# Shaping a minibinder against an immunity protein

The target is an Immunity protein 63 domain-containing protein from Eubacteriales, or possibly one domain of it. Nothing here was tested at the bench: structures and binding outcomes alike are a model's predictions.

Target sequence: MSYSDEINIRIQKAKNKAKKYIEKEQLVSFMNNTKWEEFRKAMLEEMPFPPPYILKTIYEIEDDSKYYAHFSSDVNYLGGYDEESFVWLQYYLIEWIKVRPRYYKVQGGILASKKIIHDAEKEFIEILNKYYINYEKDNDLYVIYGYKRIG

Starting binder, 90 residues: MKSYEEVLEELSRFKFEFMYLVPDSKRLFDKIGKVIYYAYMAIDGDELDKRDAIRAMESLIDYVEENAPPSPARDELISILRELIAKLRQ

Backbone model:
């Protein structure tokens, strides 16, 4: 058995494990690899800046805790959308992504520092519409579901 | 005596509670998510799957020890990770 064959066996094993989990948890698919790839590339190549996001995989457990509110305000960092940052997880593992299409920088001196908001919401919506990517707005967040749970 | 899977479920909670651990939460958030993925792949996994999970867990422990101020939440996270590593090495 070659090294290449061994890698392919592990890749297929991971895919089969995900398929069993998706079936067991009755997850309903709303994206595919092609649409995720179009989204990822658009965030890198067509957006004025790569917008910050948080991402949940199918294997992670959500709690009813209010501690989930962390991403409820603007952040001072950008999202990672290159293959190593975004695709290190396989697209079929993405349950949802929550995107803020803006971020801030702090500018100014000791006495007068201020937040400067960089807002690309219009560009973000235009890209989602261009590629026929469904989304739901939750306050300031744009939620794109790879899967939804029945129940 | 919690099972590996039961301990792994506790780890998911920390991804969504990470605001108490570090000032720059994005990097910690991403690392915890990556550990959860590799830990899940190690369920019924071969020795390579287990090795990858242990490496990810040790990397997160090192990161937290270097970058997070001492706190009960930090200690709990490290304790959970060490328990998972121990179960994988059996």
């Amino acid at each position: 058995m070659s090294y290449s064959d061994e890698i392919n066996i592990r890749i297929q094993k991971a895919k089969n494990k995900a398929k069993k989990y998706i079936e067991k948890e009755q997850l309903v698919s709303f994206m595919n690899n092609t649409k995720w790839e179009e989204f990822r590339k658009a965030m890198l190549e067509e957006m004025p800046f790569p917008p910050p996001y948080i991402l949940k995989t199918i294997y992670e457990i959500e709690d009813d805790s209010k501690y989930y509110a962390h991403f409820s305000s603007d952040v001072n960092y950008l999202g990672g959308y290159d293959e190593e940052s975004f695709v290190w997880l396989q697209y079929y593992l993405i349950e949802w992504i929550k995107v803020r299409p803006r971020y801030y920088k702090v500018q100014g001196g000791i006495l007068a520092s201020k937040k400067i908001i960089h807002d690309a919401e219009k560009e973000f919506i235009e890209i989602l519409n261009k590629y026929y990517i469904n989304y739901e707005k939750d306050n300031d967040l744009y939620v794109i579901y790879g899967y939804k749970r029945i129940g | 005596m919690k099972s590996y899977e039961e301990v792994l479920e506790e780890l998911s909670r920390f991804k969504f509670e990470f605001m108490y651990l570090v000032p720059d939460s994005k990097r910690l958030f991403d690392k915890i998510g990556k550990v959860i993925y590799y830990a899940y792949m190690a369920i019924d996994g071969d020795e390579l799957d287990k090795r990858d999970a242990i490496r990810a867990m040790e990397s997160l422990i090192d990161y937290v020890e270097e970058n997070a101020p001492p706190s009960p939440a930090r200690d709990e996270l490290i304790s959970i990770l060490r328990e998972l590593i121990a179960k994988l090495r059996q």

The binder touches the target with three helices. Helix 1 lies along the target's loop around Glu60 and Ile61. Helix 2 runs from the target's strand residue Ile54 past Trp88 to Lys17 and Tyr21. Helix 3 offers Asp49 and Asp52 to a positive patch formed by the target's Arg10 and Lys13.

Each round edits the baseline, the best binder so far. Edits carry forward only when they improve on it.

## Round 1

Tyrosine 20 to tryptophan and isoleucine 36 to tryptophan come out far behind in the prediction. The binder's loop residue Tyr20 has no steady contact, while its Ile36, in helix 2, rests against the target's Glu60. The variant cannot be placed with confidence, so crowding by the larger rings is only a guess.

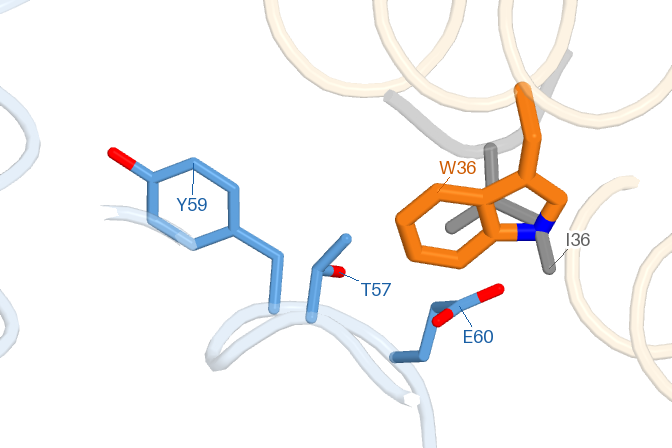
Isoleucine 36 to tryptophan near the target's Thr57, Tyr59 and Glu60, with the old side chain gray, the new one orange and target residues blue. Throughout, dashed lines are the polar contacts of just the one model drawn; a bond that most other predictions lack is treated as absent in the text.

## Round 2

With serine 12 to asparagine and tyrosine 40 to glutamate, the design falls far behind. In the baseline, Ser12 of helix 1 touches the target's Ile61, and Tyr40 of helix 2 lies against the target's Lys17, Tyr21 and Tyr59. No reliable pose emerges, perhaps because a charged group replaces a broad aromatic surface.

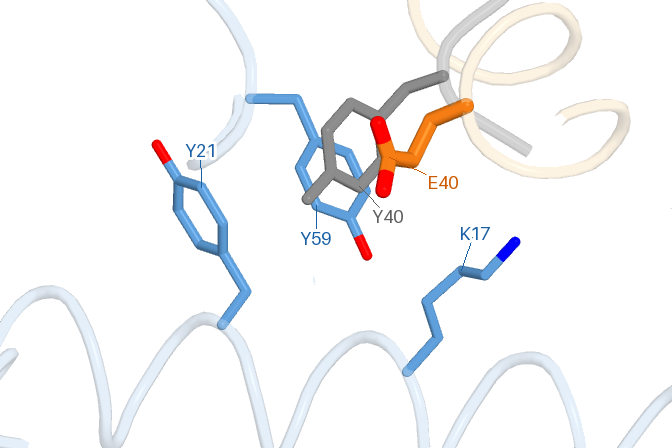
Tyrosine 40 to glutamate beside the target's Lys17, Tyr21 and Tyr59.

## Round 3

Glutamate 9 to alanine and lysine 15 to arginine, both in helix 1, leave the design behind the baseline. Ala9 only grazes the target's Ile61, where Glu9 packed. Arg15 keeps the salt bridge to the target's Glu60 but loses the lysine's packing there and its hydrogen bond to the target's Leu55 backbone. Preserving charge need not preserve fit.

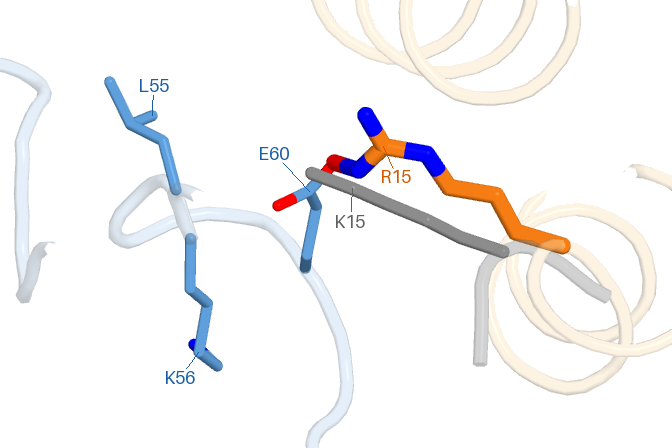
Lysine 15 to arginine with the target's Leu55, Lys56 and Glu60.

## Round 4

Phenylalanine 29 to tryptophan and arginine 55 to glutamate come out ahead in the prediction. Phe29, in helix 2, packs only on the target's Ile54. Trp29 also reaches the target's Leu55, His70 and Trp96, and hydrogen-bonds to the Leu55 backbone, plausibly through its ring NH. The binder's Lys26 and Ile36 gain contacts with the target's Ile54 and Tyr59, respectively.

Binder position 55, in helix 3, has no steady contact either way, so tryptophan is the likelier cause. Both edits enter the baseline.

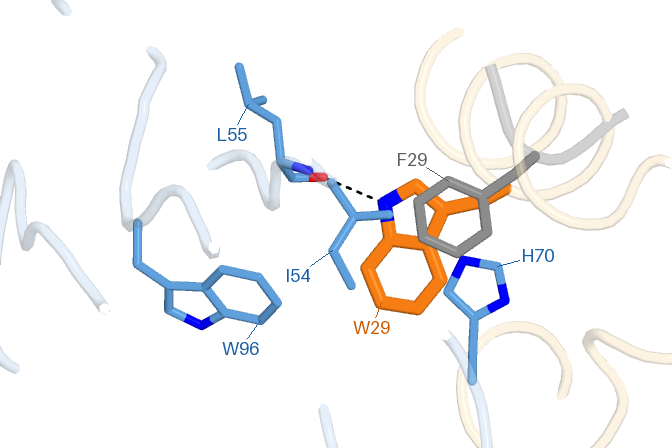
Phenylalanine 29 to tryptophan among the target's Ile54, Leu55, His70 and Trp96.

## Round 5

Serine 12 to phenylalanine and glutamate 17 to glutamine put the design far behind. The binder's Ser12 now nestles against the target's Glu60 and Ile61, hydrogen-bonding to the latter's backbone. Neutralizing the binder's Glu17, in helix 1, should ease repulsion from the target's Asp63, yet the variant has no trustworthy pose. A ring may not fit where serine sits.

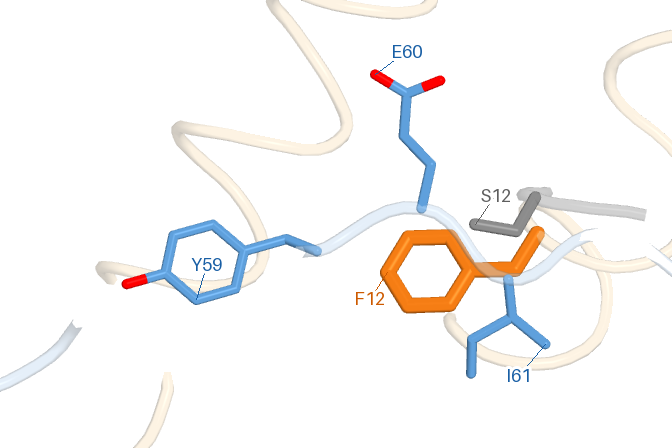
Serine 12 to phenylalanine near the target's Tyr59, Glu60 and Ile61, with the variant laid onto the earlier pose.

## Round 6

The prediction places glutamate 9 to lysine with aspartate 49 to tyrosine far behind. Lys9 still packs on the target's Ile61. Tyr49 leans on the target's Arg10, but the aspartate's salt bridges to Arg10 and Lys13 are gone. That loss probably matters, and a new bridge from the binder's Asp44 to the target's Lys17 does not rescue the design.

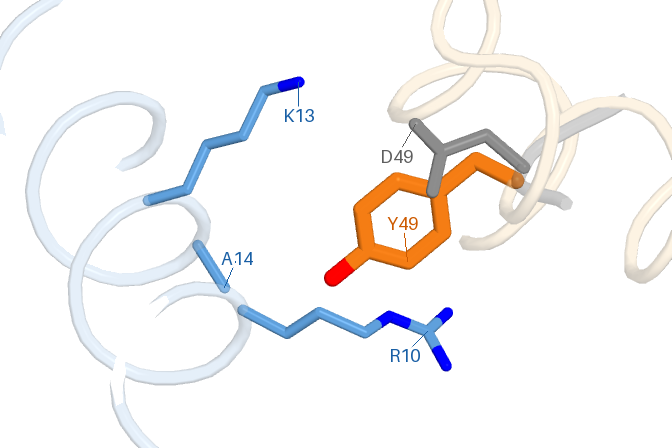
Aspartate 49 to tyrosine beside the target's Arg10, Lys13 and Ala14.

## Round 7

Phenylalanine 16 to tryptophan and tryptophan 29 to phenylalanine finish far behind. In helix 1, Phe16 sits among the target's Lys56, Ile61, Glu62 and Tyr68, whereas Trp16 meets Ile54, Lys66, Tyr67 and His70 instead. Phe29 merely brushes the target's Leu55, without the hydrogen bond. The two ring sizes do not appear interchangeable.

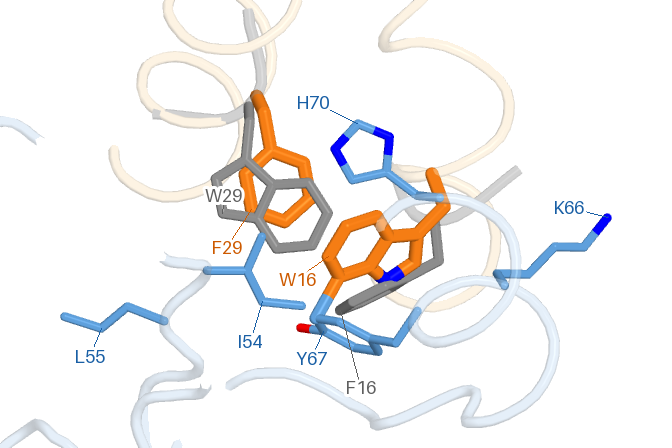
Phenylalanine 16 to tryptophan and tryptophan 29 to phenylalanine near the target's Ile54, Leu55, Lys66, Tyr67 and His70, with the old binder laid onto the new pose.

## Round 8

Serine 12 to valine and tyrosine 40 to valine come out far behind in the prediction. Valine lacks both serine's hydroxyl and tyrosine's reach across the target's Lys17, Tyr21 and Tyr59. With the pose uncertain, neither edit can be singled out.

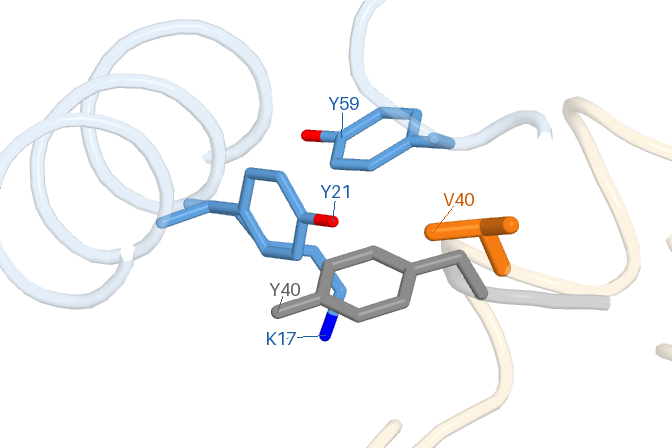
Tyrosine 40 to valine with the target's Lys17, Tyr21 and Tyr59.

## Round 9

After tryptophan 29 to phenylalanine and tyrosine 40 to histidine, the design lands far behind. Phe29 again makes only a glancing contact with the target's Leu55. His40 holds the target's Tyr59 but loses Lys17 and Tyr21. Smaller rings seem to leave both ends of helix 2 less well anchored.

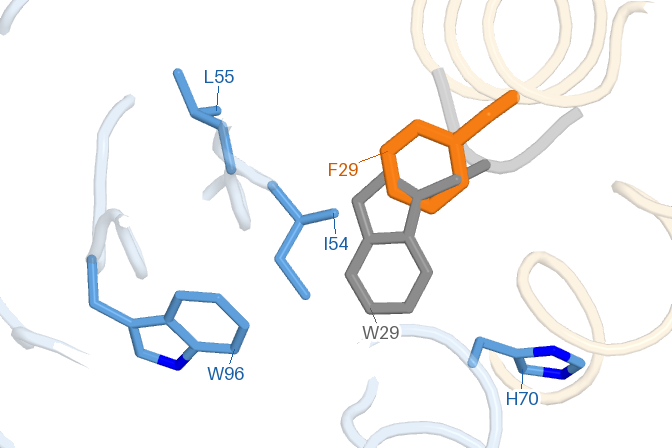
Tryptophan 29 to phenylalanine among the target's Ile54, Leu55, His70 and Trp96.

## Round 10

Tyrosine 37 to leucine and tyrosine 40 to isoleucine, both in helix 2, come out behind. Leu37 preserves the tyrosine's contacts with the target's Tyr59 and Leu93. Ile40 retains only the target's Tyr59, giving up Lys17 and Tyr21, which suggests that position 40 needs reach as well as hydrophobicity.

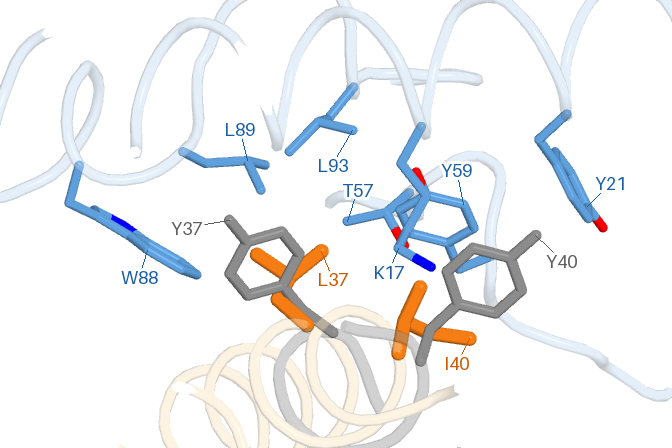
Tyrosine 37 to leucine and tyrosine 40 to isoleucine near the target's Lys17, Tyr21, Tyr59, Trp88 and Leu93.

## Round 11

Arginine 13 to leucine and glutamate 17 to lysine, both in helix 1, move the design ahead in the prediction. Arg13 grazes the target's Ile61, and Leu13 lightly touches Ile61, Glu62 and Asp63. The binder's Lys17 makes no steady contact, but the edit removes a negative charge near the target's Asp63, which may help. The binder's Phe16 also gains the target's Trp96. Both edits join the baseline.

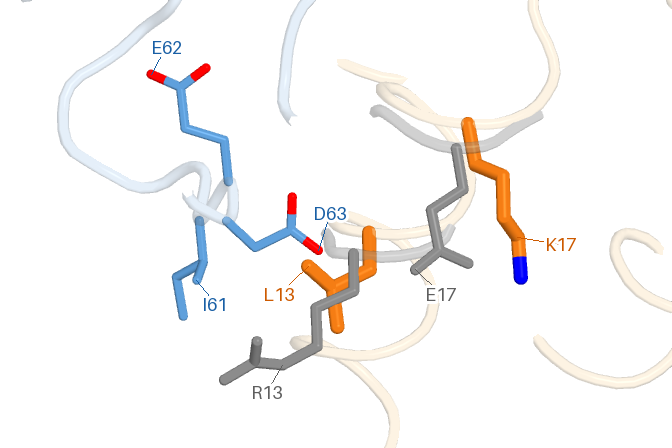
Arginine 13 to leucine and glutamate 17 to lysine beside the target's Ile61, Glu62 and Asp63.

## Round 12

With leucine 13 to arginine and isoleucine 32 to leucine, the design drops behind. Arg13 packs on the target's Ile61, and position 32, in helix 2, has no steady contact before or after. The binder's Lys26, Trp29 and Ile36 each lose a contact, so helix 2 may sit differently, though the edited residues' own contacts do not explain it.

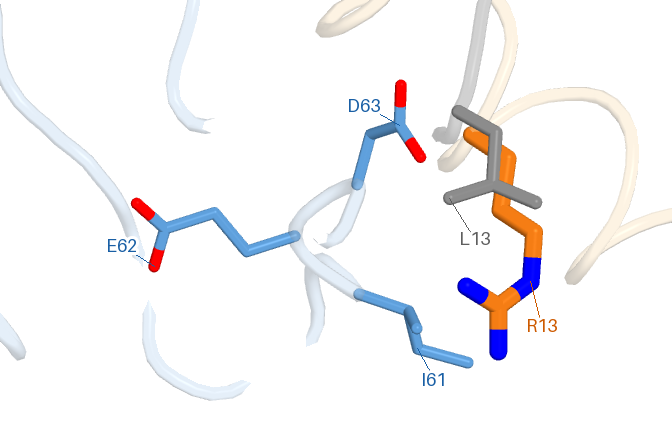
Leucine 13 to arginine with the target's Ile61, Glu62 and Asp63.

## Round 13

Glutamate 9 to aspartate and glycine 33 to aspartate end up far behind. Asp9 still meets the target's Ile61. In helix 2, Gly33 skims the target's Glu60, whereas Asp33 packs on Trp88. The pose shifts, and the binder's Ser12 loses its hold on the target's Ile61. Added bulk and negative charge near Glu60 could be responsible.

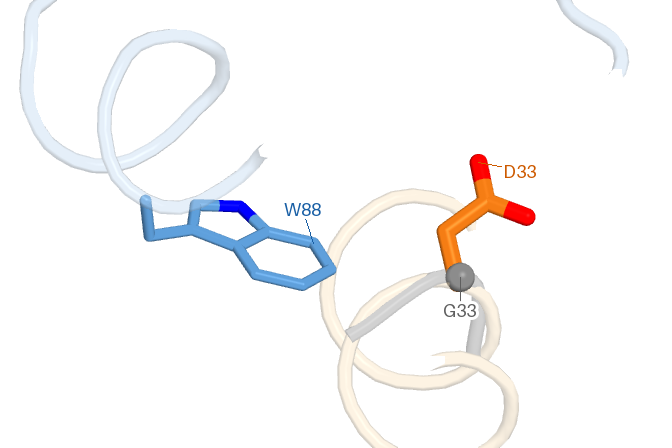
Glycine 33 to aspartate by the target's Trp88, with the old binder laid onto the new pose.

## Round 14

Serine 12 to threonine with leucine 48 to glutamine comes out far behind in the prediction. Gln48, in helix 3, rests on the target's Arg10 as leucine did. Thr12 touches the target's Glu60 and Ile61 but loses the backbone hydrogen bond, and the binder's Phe16 loses the target's Lys56, Glu60 and Ile61. Even an extra methyl group may be too much here.

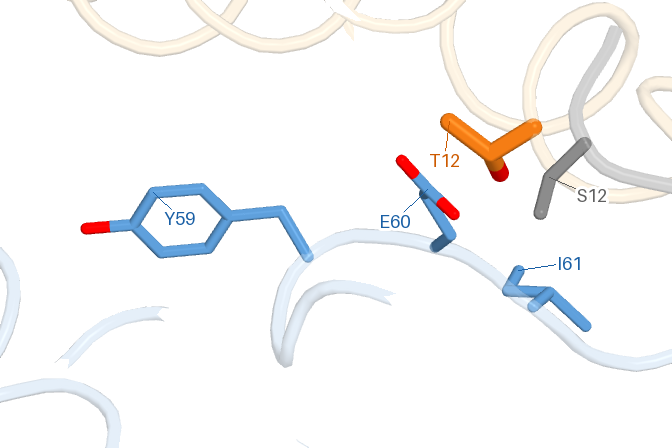
Serine 12 to threonine against the target's Tyr59, Glu60 and Ile61.

## Round 15

Leucine 13 to arginine and leucine 21 to lysine leave the design behind. Arg13 now packs on the target's Asp63, while the binder's loop position 21 stays without a steady contact. The binder's Phe16, Ser25 and Lys26 each lose a contact. Restoring arginine has twice accompanied a setback, which hints that leucine suits position 13 better.

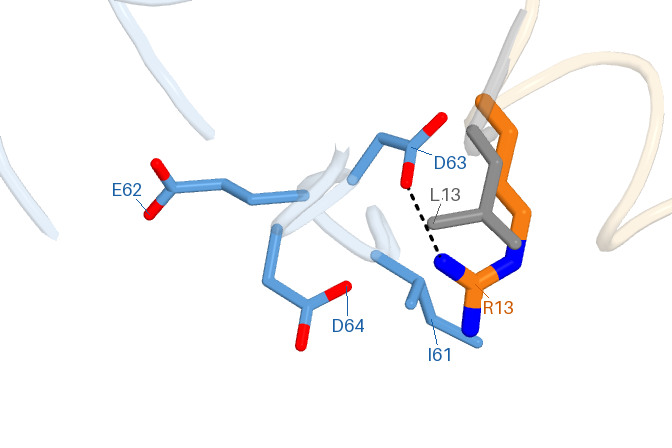
Leucine 13 to arginine near the target's Ile61, Glu62, Asp63 and Asp64.

## Round 16

For phenylalanine 16 to tyrosine and leucine 48 to aspartate, the prediction comes out behind. Phe16 contacts the target's Lys56, Glu60, Ile61, Glu62, Tyr68 and Trp96, but Tyr16 only brushes Asp63 and His70. The site may lack room for the hydroxyl. Asp48 scarcely reaches the target's Arg10, where leucine packed, despite its complementary charge.

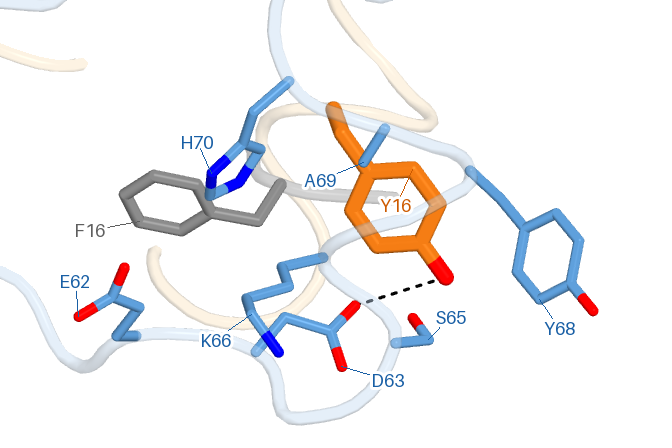
Phenylalanine 16 to tyrosine near the target's Glu62, Asp63, Tyr68 and His70.

## The best design and what the target wants

The best design is the baseline from round 11, carrying Leu13, Lys17, Trp29 and Glu55. It comes out far ahead of the start in the prediction, with a confidently modelled interface.

Final binder: MKSYEEVLEELSLFKFKFMYLVPDSKRLWDKIGKVIYYAYMAIDGDELDKRDAIEAMESLIDYVEENAPPSPARDELISILRELIAKLRQ

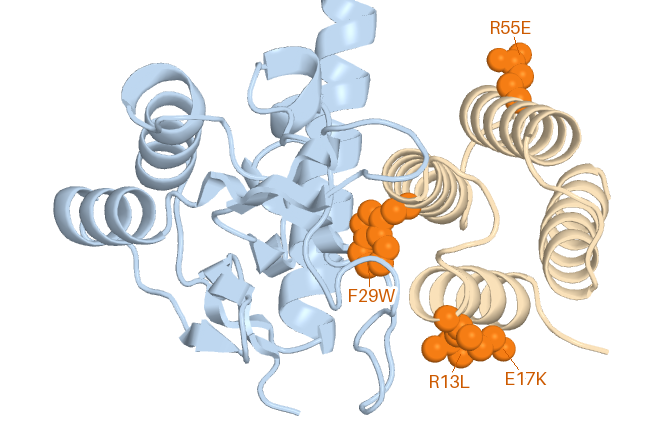
The final complex, with the target pale blue, the binder pale orange and side chains that differ from the start as orange spheres.

Every round paired its edits, so preferences at single positions are inferences.

In helix 1, the predictions favor a small serine at 12, hydrogen-bonded to the target's Ile61 backbone, and phenylalanine at 16, packed between the target's loop and Trp96. The binder's Lys15 pairs with the target's Glu60, and Leu13 with Lys17 is favored near the target's acidic Asp63.

In helix 2, they favor tryptophan at 29 for the target's Ile54, Leu55 and Trp96, glycine at 33, and tyrosine at 40 to span the target's Lys17, Tyr21 and Tyr59. In helix 3, they favor leucine at 48 against the target's Arg10, with aspartates at 49 and 52 forming salt bridges to that positive patch.

The predictions argue against enlarging binder positions 12, 16 or 33, shrinking 29 or 40, and giving up the negative charge at 49.